Target: Peptidase S24/S26A/S26B/S26C domain-containing protein from Snodgrassella alvi.

Target sequence: MVEVSEKWARNNIGNNLKSISIITASGDSMHPTFHNGDWLFVDQTINFYEGDGIYVFASAIGLKVKRLQRALNGDLWVVSDNKAYTIDVIPKSELDTIKICGKVVATLRLERI

Starting minibinder sequence: MRRRRMRRIVNSREYRDFLEIAMKIVDYAEKERRAESGDNAPKPTKIWAKAQKESVRTAKKEIKERAAFLFKA

Predicted starting complex, target first:
Amino acid sequence: MVEVSEKWARNNIGNNLKSISIITASGDSMHPTFHNGDWLFVDQTINFYEGDGIYVFASAIGLKVKRLQRALNGDLWVVSDNKAYTIDVIPKSELDTIKICGKVVATLRLERI
Amino acid sequence: MRRRRMRRIVNSREYRDFLEIAMKIVDYAEKERRAESGDNAPKPTKIWAKAQKESVRTAKKEIKERAAFLFKA
């Protein structure tokens, strides 16, 4: 790894690359924000809701990557950026039924070679 | 309130830099995951751990193919 690449990463992704995971996006629920096959750079130190953003979280039915927004009444809105999908709502009394694994801080569209 | 647009990287010279960084991230993930599973390290959910392992394997293959292509140009 060259020094320039590490400095660039700190400026664009974060200060600790060891805390970053790469997850491959699947499906079309977050179109047009990212697409099937894109890489998602996930900051694992942000394993809690810190505001509007795209998070990786575990639920009873599996791992999800969605936009999370806290409503004024405390409920958590689980939003697909693709408007063909409905918004799911997690009541504030049930927030411990999910576990936030990290926050998506960057995406990379892979080009065909 | 107002959305902060997540950084999106498509067809740019940043692509090459991100692939190099991705190789380092995958390397760290393999080494750290082995160490954590062997001691009292934090225990992520099984679902998250499985997804990370599969993503590391897939990303490693993609990085290798693309890095060979990019660094010859």

Every structure and binding outcome described here is a computational prediction, not a measurement.

Round 1 changes the binder's Arg3 to Phe, Asp17 to Ser and Ala22 to Tyr. Arg3, in the opening loop, has no lasting contact. In helix 1, Asp17 grazes target Ser5 and Ala22 rests against target Trp39. Relative to the running best, here the starting design, predicted binding deteriorates sharply. No reliable pose emerges. Tyrosine may be too bulky beside Trp39, but the three effects cannot be separated.

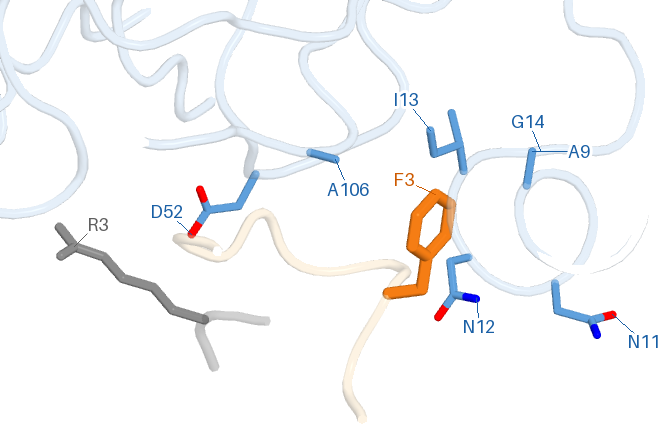
Arg3 to Phe, overlaid on the earlier pose near target Asn11, Asn12 and Ile13, with the old side chain gray, the new one orange and target residues blue. These views use one predicted model apiece and draw its polar contacts as dashes; a bond that most other predictions lack is treated as absent in the text.

Round 2 changes Arg5 to Gln and Ile21 to Gly. Loop residue Arg5 holds no steady contact, while Ile21 in helix 1 lies against target Ser5, Trp8, Ala9 and Leu17. Predicted affinity declines from the running best, and the pose is uncertain. Glycine is the likelier cause, since it removes a hydrophobic side chain and tends to loosen helices.

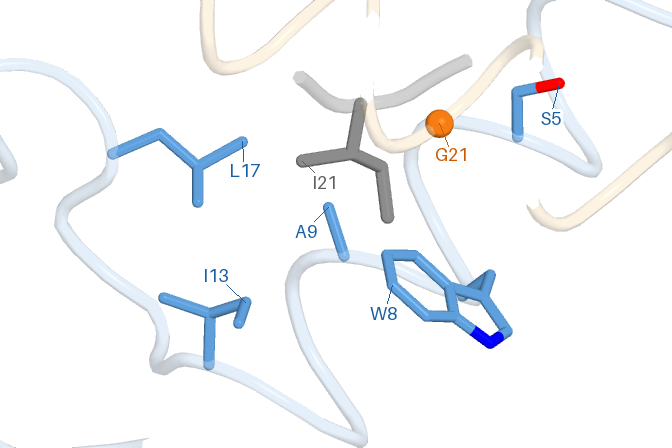
Ile21 to Gly, with target Ser5, Trp8, Ala9 and Leu17.

Round 3 changes Asn11 to His, Leu19 to Phe and Thr45 to Glu. These touch target Glu111, Trp39 and Lys99 from the opening loop, helix 1 and helix 2, respectively. This variant's modelled binding is on par with that of the running best. Phe19 keeps Trp39 and adds target Leu110, but His11 and Glu45 lose their partners, and binder Arg66 ends up near the like-charged target Arg112. Gains and losses may cancel, and the changes are not kept.

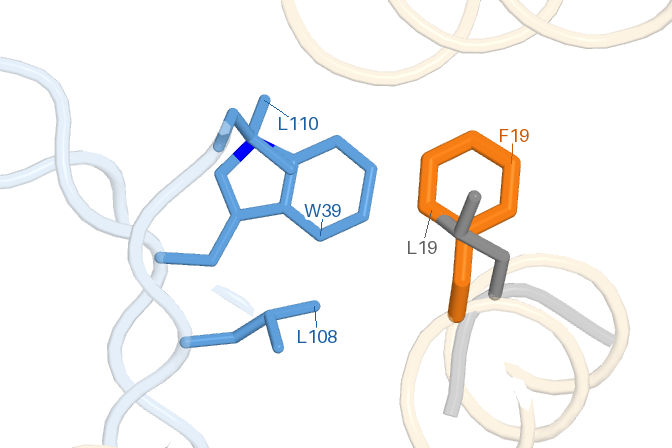
Leu19 to Phe, with target Trp39, Leu108 and Leu110.

Round 4 changes Phe18 to Tyr and Ile63 to Phe. Phe18 in helix 1 nestles among target Trp8, Ile13 and Phe41, and Ile63 in helix 2 meets target Trp39. This form is predicted to perform worse than the running best. Its placement is unreliable, so the reason is a guess: a hydroxyl may suit the oily patch poorly, or a ring at 63 may crowd Trp39.

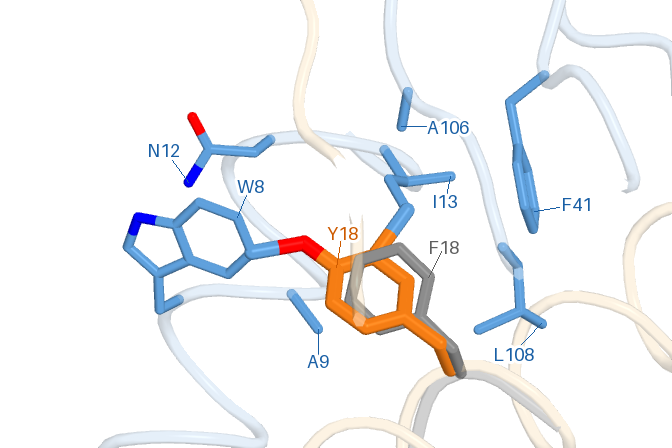
Phe18 to Tyr, with target Trp8, Ile13, Phe41 and Leu108.

Round 5 changes Arg3 to Tyr, Glu20 to Phe and Tyr28 to Met. Arg3 has no stable partner. In helix 1, Glu20 hydrogen-bonds to target Ser5, and Tyr28 leans on target Leu17 and Lys18. The set is predicted to reduce affinity, and yields no dependable pose. Phenylalanine cannot make Glu20's hydrogen bond and methionine lacks tyrosine's flat face, so either could contribute.

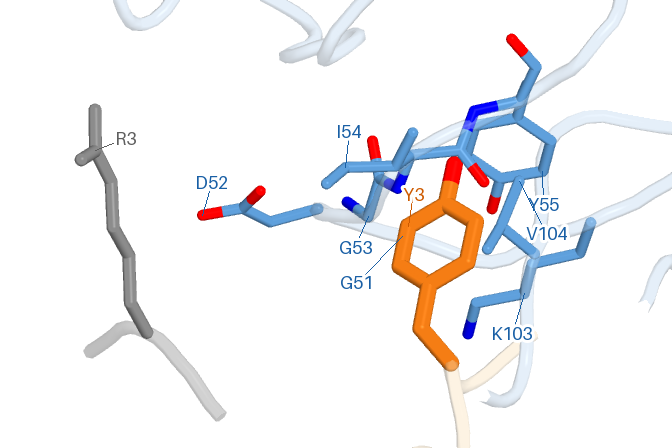
Arg3 to Tyr, overlaid on the earlier pose near target Asp52, Ile54, Tyr55 and Val104.

Round 6 changes Phe18 to Ala and Ala22 to Ser, both in helix 1. Phe18 contacts target Trp8, Ile13 and Phe41, and Ala22 contacts target Trp39. The likely effect is that binding gets weaker. The model cannot place this variant with confidence. Together with round 4, this suggests that position 18 needs a large, wholly nonpolar side chain, though neither round tests it alone.

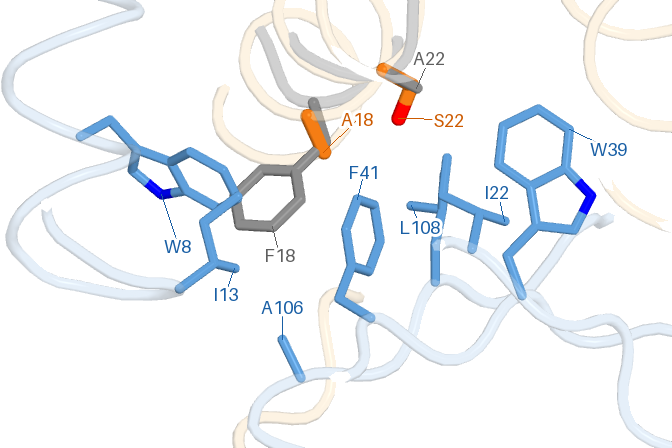
Phe18 to Ala and Ala22 to Ser, with target Trp8, Ile13, Trp39 and Phe41.

Round 7 changes only Gln52 to Asp. From helix 2, Gln52 hydrogen-bonds to target Ser21 and Gln44. Relative to the running best, computed binding deteriorates greatly, and no trustworthy pose remains. Aspartate is shorter, charged and unable to donate a hydrogen bond, so it probably cannot bridge the two partners. The starting design is still the running best.

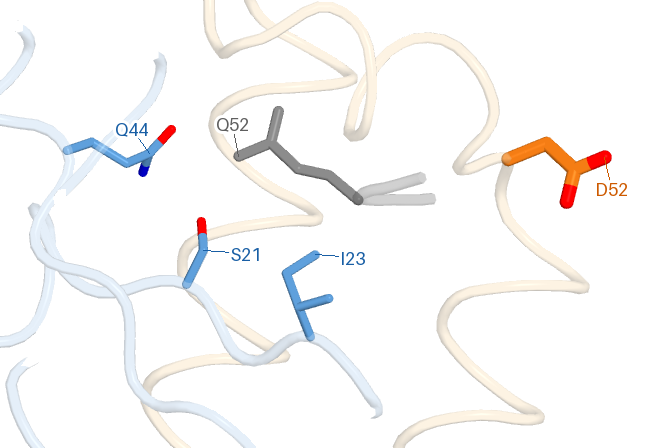
Gln52 to Asp, overlaid on the earlier pose beside target Ser21, Ile23 and Gln44.

Round 8 changes Ala59 to Ile and Lys64 to Arg, both in helix 2. Ala59 touches target Trp39, while Lys64 has no steady contact. Predicted affinity improves over the running best. Ile59 keeps Trp39 and also reaches Ile22 and Thr24 on a target strand, and binder Thr58 now meets Thr24 too. Arg64 stays off the interface, so the likelier explanation is that isoleucine fills space that alanine left empty. Both changes carry forward.

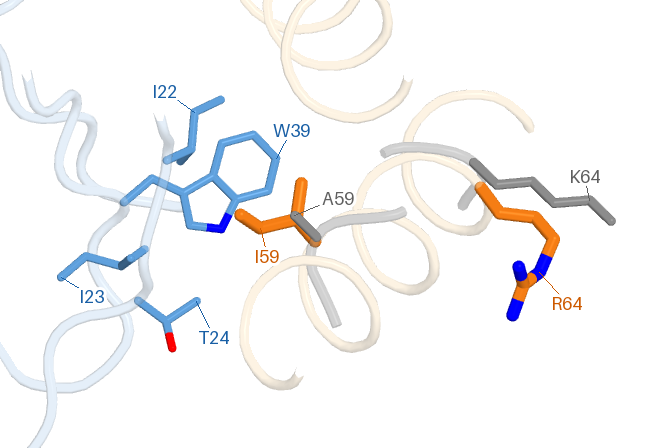
Ala59 to Ile and Lys64 to Arg, with target Ile22, Ile23, Thr24 and Trp39.

Round 9 changes Met6 to Phe. This loop residue lay against target Ile54, Val104, Ala106 and Thr107 at the start, but has no lasting contact in the running best. The variant's modelled binding matches that of the running best. The pose shifts, and Phe6 finds target Leu110. Binder Phe18 gains target Trp39 while binder Leu19 and Ala22 lose it, which looks like an even trade. The change is not kept.

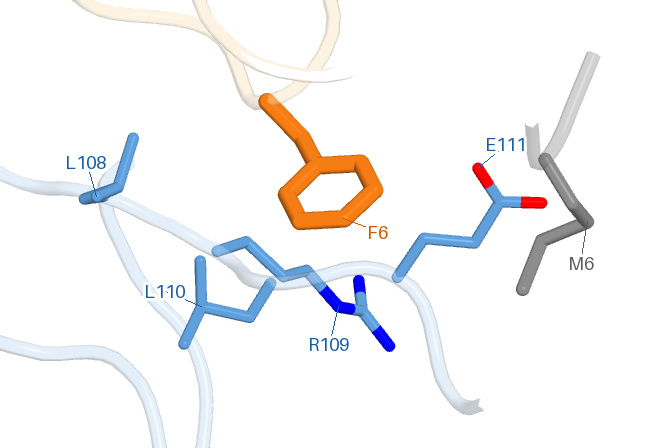
Met6 to Phe near target Leu108, Arg109 and Leu110, with the old binder overlaid on the new pose.

Round 10 changes Met6 to Phe, Lys24 to Tyr in helix 1 and Ala67 to Leu in helix 2. None of the three has a steady target contact in the running best. This form is predicted to perform far better than the running best. Tyr24 settles against target Leu17, while Phe6 and Leu67 make no lasting contact. The pose shifts, bringing binder Phe18, Ala29 and Ala51 against target Trp39, Ser21 and Leu63, respectively, at the cost of some helix 1 contacts. Phe6 alone was neutral, so the gain probably needs Tyr24, Leu67 or both, perhaps through better seating of the helices. All three carry forward.

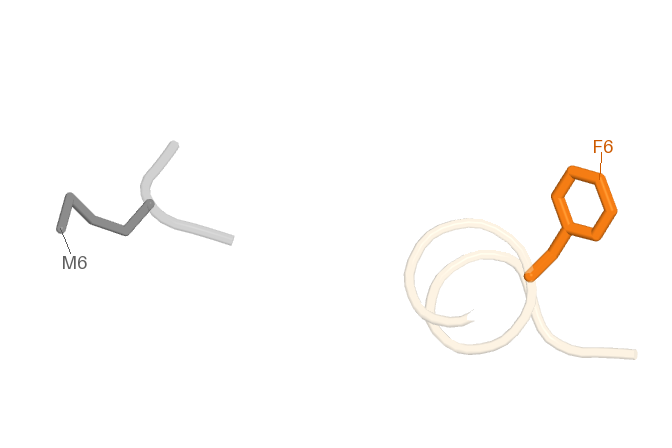
Met6 to Phe, with the old binder overlaid on the new pose and no target residue near enough to draw.

Round 11 changes Arg2 to Pro, at a loop position with no stable target partner. The change is predicted to be affinity-neutral. Proline makes no contact either, so the charge and flexibility here appear to matter little. Arg2 stays.

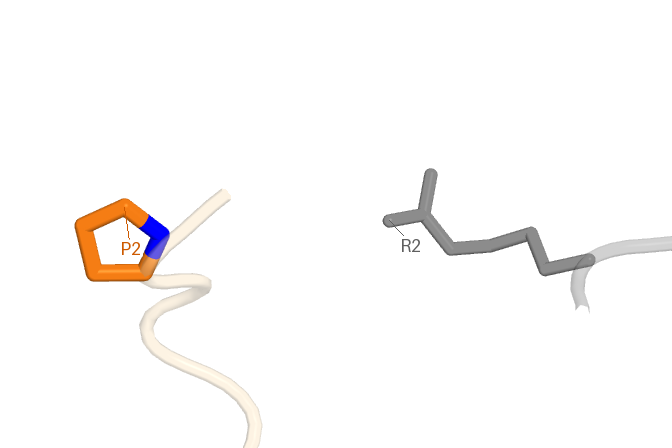
Arg2 to Pro, with the old binder overlaid on the new pose and no target residue within drawing range.

Round 12 changes Tyr15 to Phe and Ala51 to Phe. Tyr15 in helix 1 only brushes target Leu110, and Ala51 in helix 2 sits against target Leu63. The likely effect is that binding gets much weaker. Phe15 rests on Leu110, and Phe51 reaches target Ile23 as well as Leu63. However, binder Ile47 loses target Gly62, Trp48 loses target Ser21, and Tyr24 loses target Leu17. The ring at 51 may act as a wedge that unseats its neighbors, though it is not tested alone.

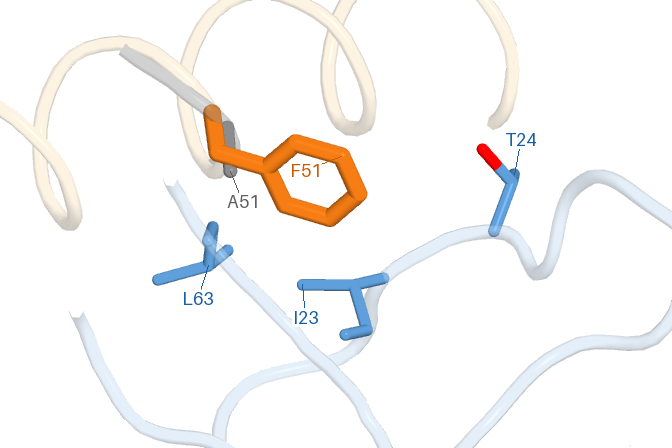
Ala51 to Phe, with target Ile23, Thr24 and Leu63.

Round 13 changes Ile47 to Glu and Ile59 to Leu, both in helix 2. Ile47 covers target Ala58, Gly62 and Leu63, and Ile59 covers target Ile22, Ile23, Thr24 and Trp39. Relative to the running best, predicted binding deteriorates steeply. The pose moves, Glu47 retains only Ala58, Leu59 loses Ile23, and binder Ala51 slips off Leu63. A charge on this nonpolar patch is probably costly, and leucine's different branching may add to the loss.

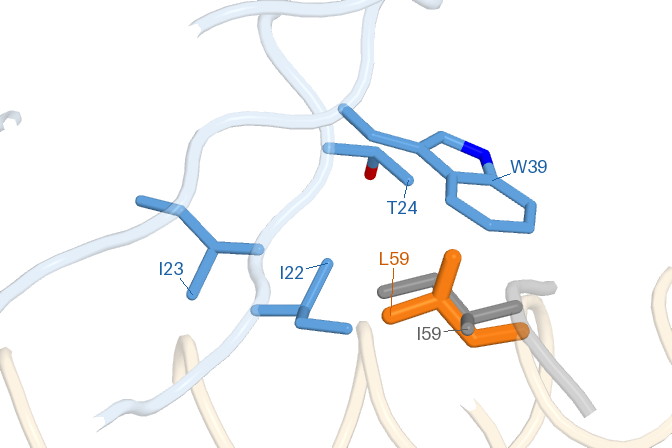
Ile59 to Leu, with target Ile22, Ile23, Thr24 and Trp39.

Round 14 changes Tyr28 to Phe in helix 1, and Ile63 to Val and Phe69 to Met in helix 2. They touch target Lys18, Trp39 and Ile113, respectively. Computed affinity falls far below the running best. Each new residue keeps its partner, although the pose shifts and binder Ile59 loses target Ile23. The contacts do not explain a drop this large.

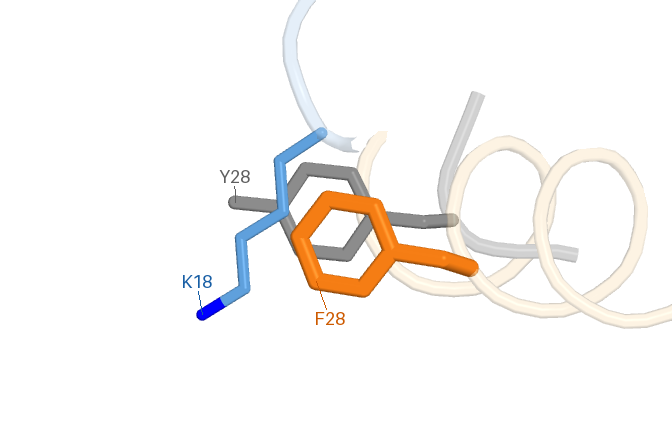
Tyr28 to Phe, with target Lys18.

Round 15 changes only Glu32 to Arg. Glu32, in helix 1, makes no lasting contact with the target. This variant's predicted binding is stronger than that of the running best. Arg32 lies against target Ser19 and hydrogen-bonds to Ser21, Gln44 and the backbone of Lys18 and Ile20. Arginine is long and rich in hydrogen-bond donors, which probably lets it satisfy oxygens that glutamate could not. Binder Tyr24 loses target Leu17, so that contact seems dispensable. Arg32 carries forward.

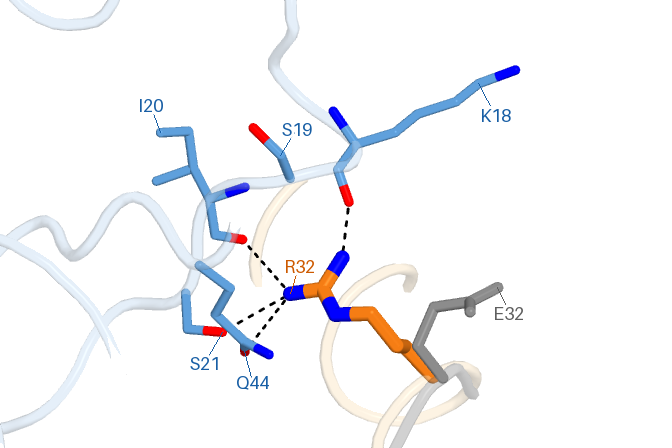
Glu32 to Arg, with target Lys18, Ser19, Ile20, Ser21 and Gln44.

Round 16 changes Arg2 to Pro and Arg4 to Lys, two loop residues without steady target contacts. This form is expected to perform on a par with the running best. Neither new residue engages the target, and a contact gained between binder Phe69 and target Ile113 brings no evident benefit. Neither change is kept.

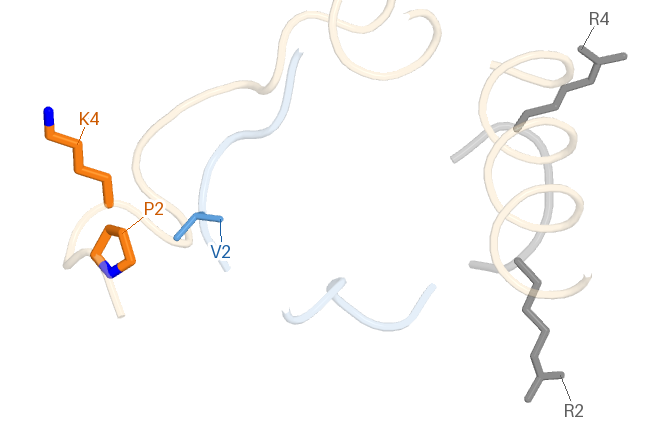
Arg2 to Pro and Arg4 to Lys near target Val2, with the old binder overlaid on the new pose.

Round 17 changes Met1 to Asn at the tip of the loop, where methionine has no regular partner. The change is predicted to leave affinity as it is. Asparagine finds no partner either, consistent with a terminus that contributes little. Met1 stays.

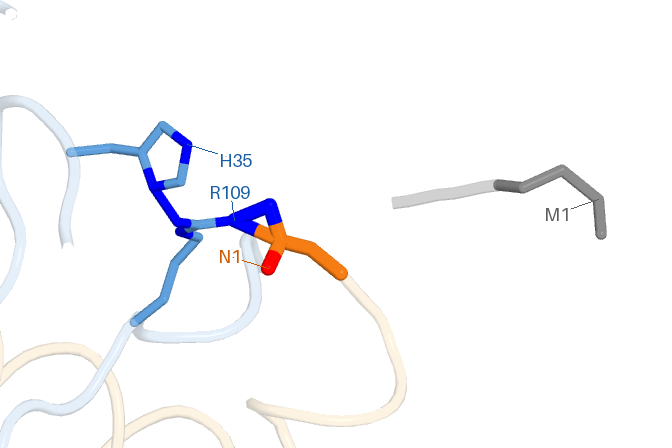
Met1 to Asn near target His35 and Arg109, with the old binder overlaid on the new pose.

The best design overall comes from round 15. It carries Met6 to Phe, Lys24 to Tyr, Glu32 to Arg, Ala59 to Ile, Lys64 to Arg and Ala67 to Leu. It is predicted to bind far better than the starting design, with a confidently modelled interface.

Final sequence: MRRRRFRRIVNSREYRDFLEIAMYIVDYAEKRRRAESGDNAPKPTKIWAKAQKESVRTIKKEIRERLAFLFKA

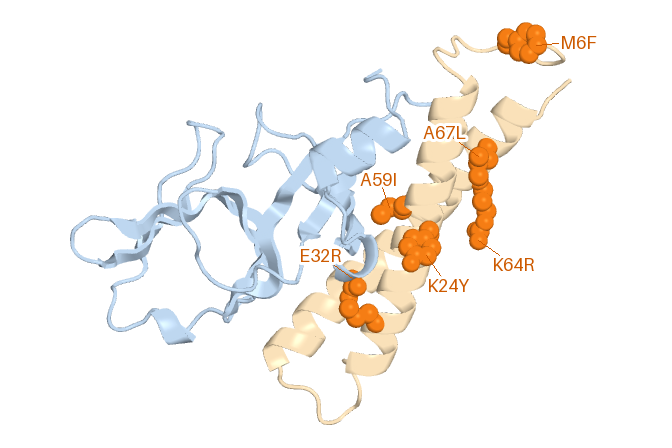
The whole final complex, with the target pale blue, the binder pale orange and the side chains that differ from the start as orange spheres.

The predictions favor two helices that lay nonpolar side chains around the target strand running from Ile20 to Thr24. On binder helix 1, Phe18 supplies a nonpolar ring for target Trp8, Trp39, Phe41 and Leu108, and Ile25 covers target Leu17, Ile20 and Ile22. On helix 2, Ile47 covers target Ala58, Gly62 and Leu63, while the branched Ile59 fits among target Ile22, Ile23, Thr24 and Trp39. Binder Trp48, never varied, spreads across target Ile23, Val42, Val56, Leu63 and Cys101.

At target Ser21, Gln44 and the nearby backbone, the models favor long side chains that donate hydrogen bonds. The evidence for binder Arg32 and Gln52 is the clearest, because each position is tested alone.

The predictions argue against aspartate at binder position 52. More tentatively, since these changes came in groups, they disfavor bulky rings in place of Ala22 or Ala51, a charge at 47, glycine at 21, and replacing Phe18, Tyr28 or Ile63. Changes tried alone in the opening loop make little predicted difference, and an added contact is no guarantee of a gain, especially when neighboring contacts are lost.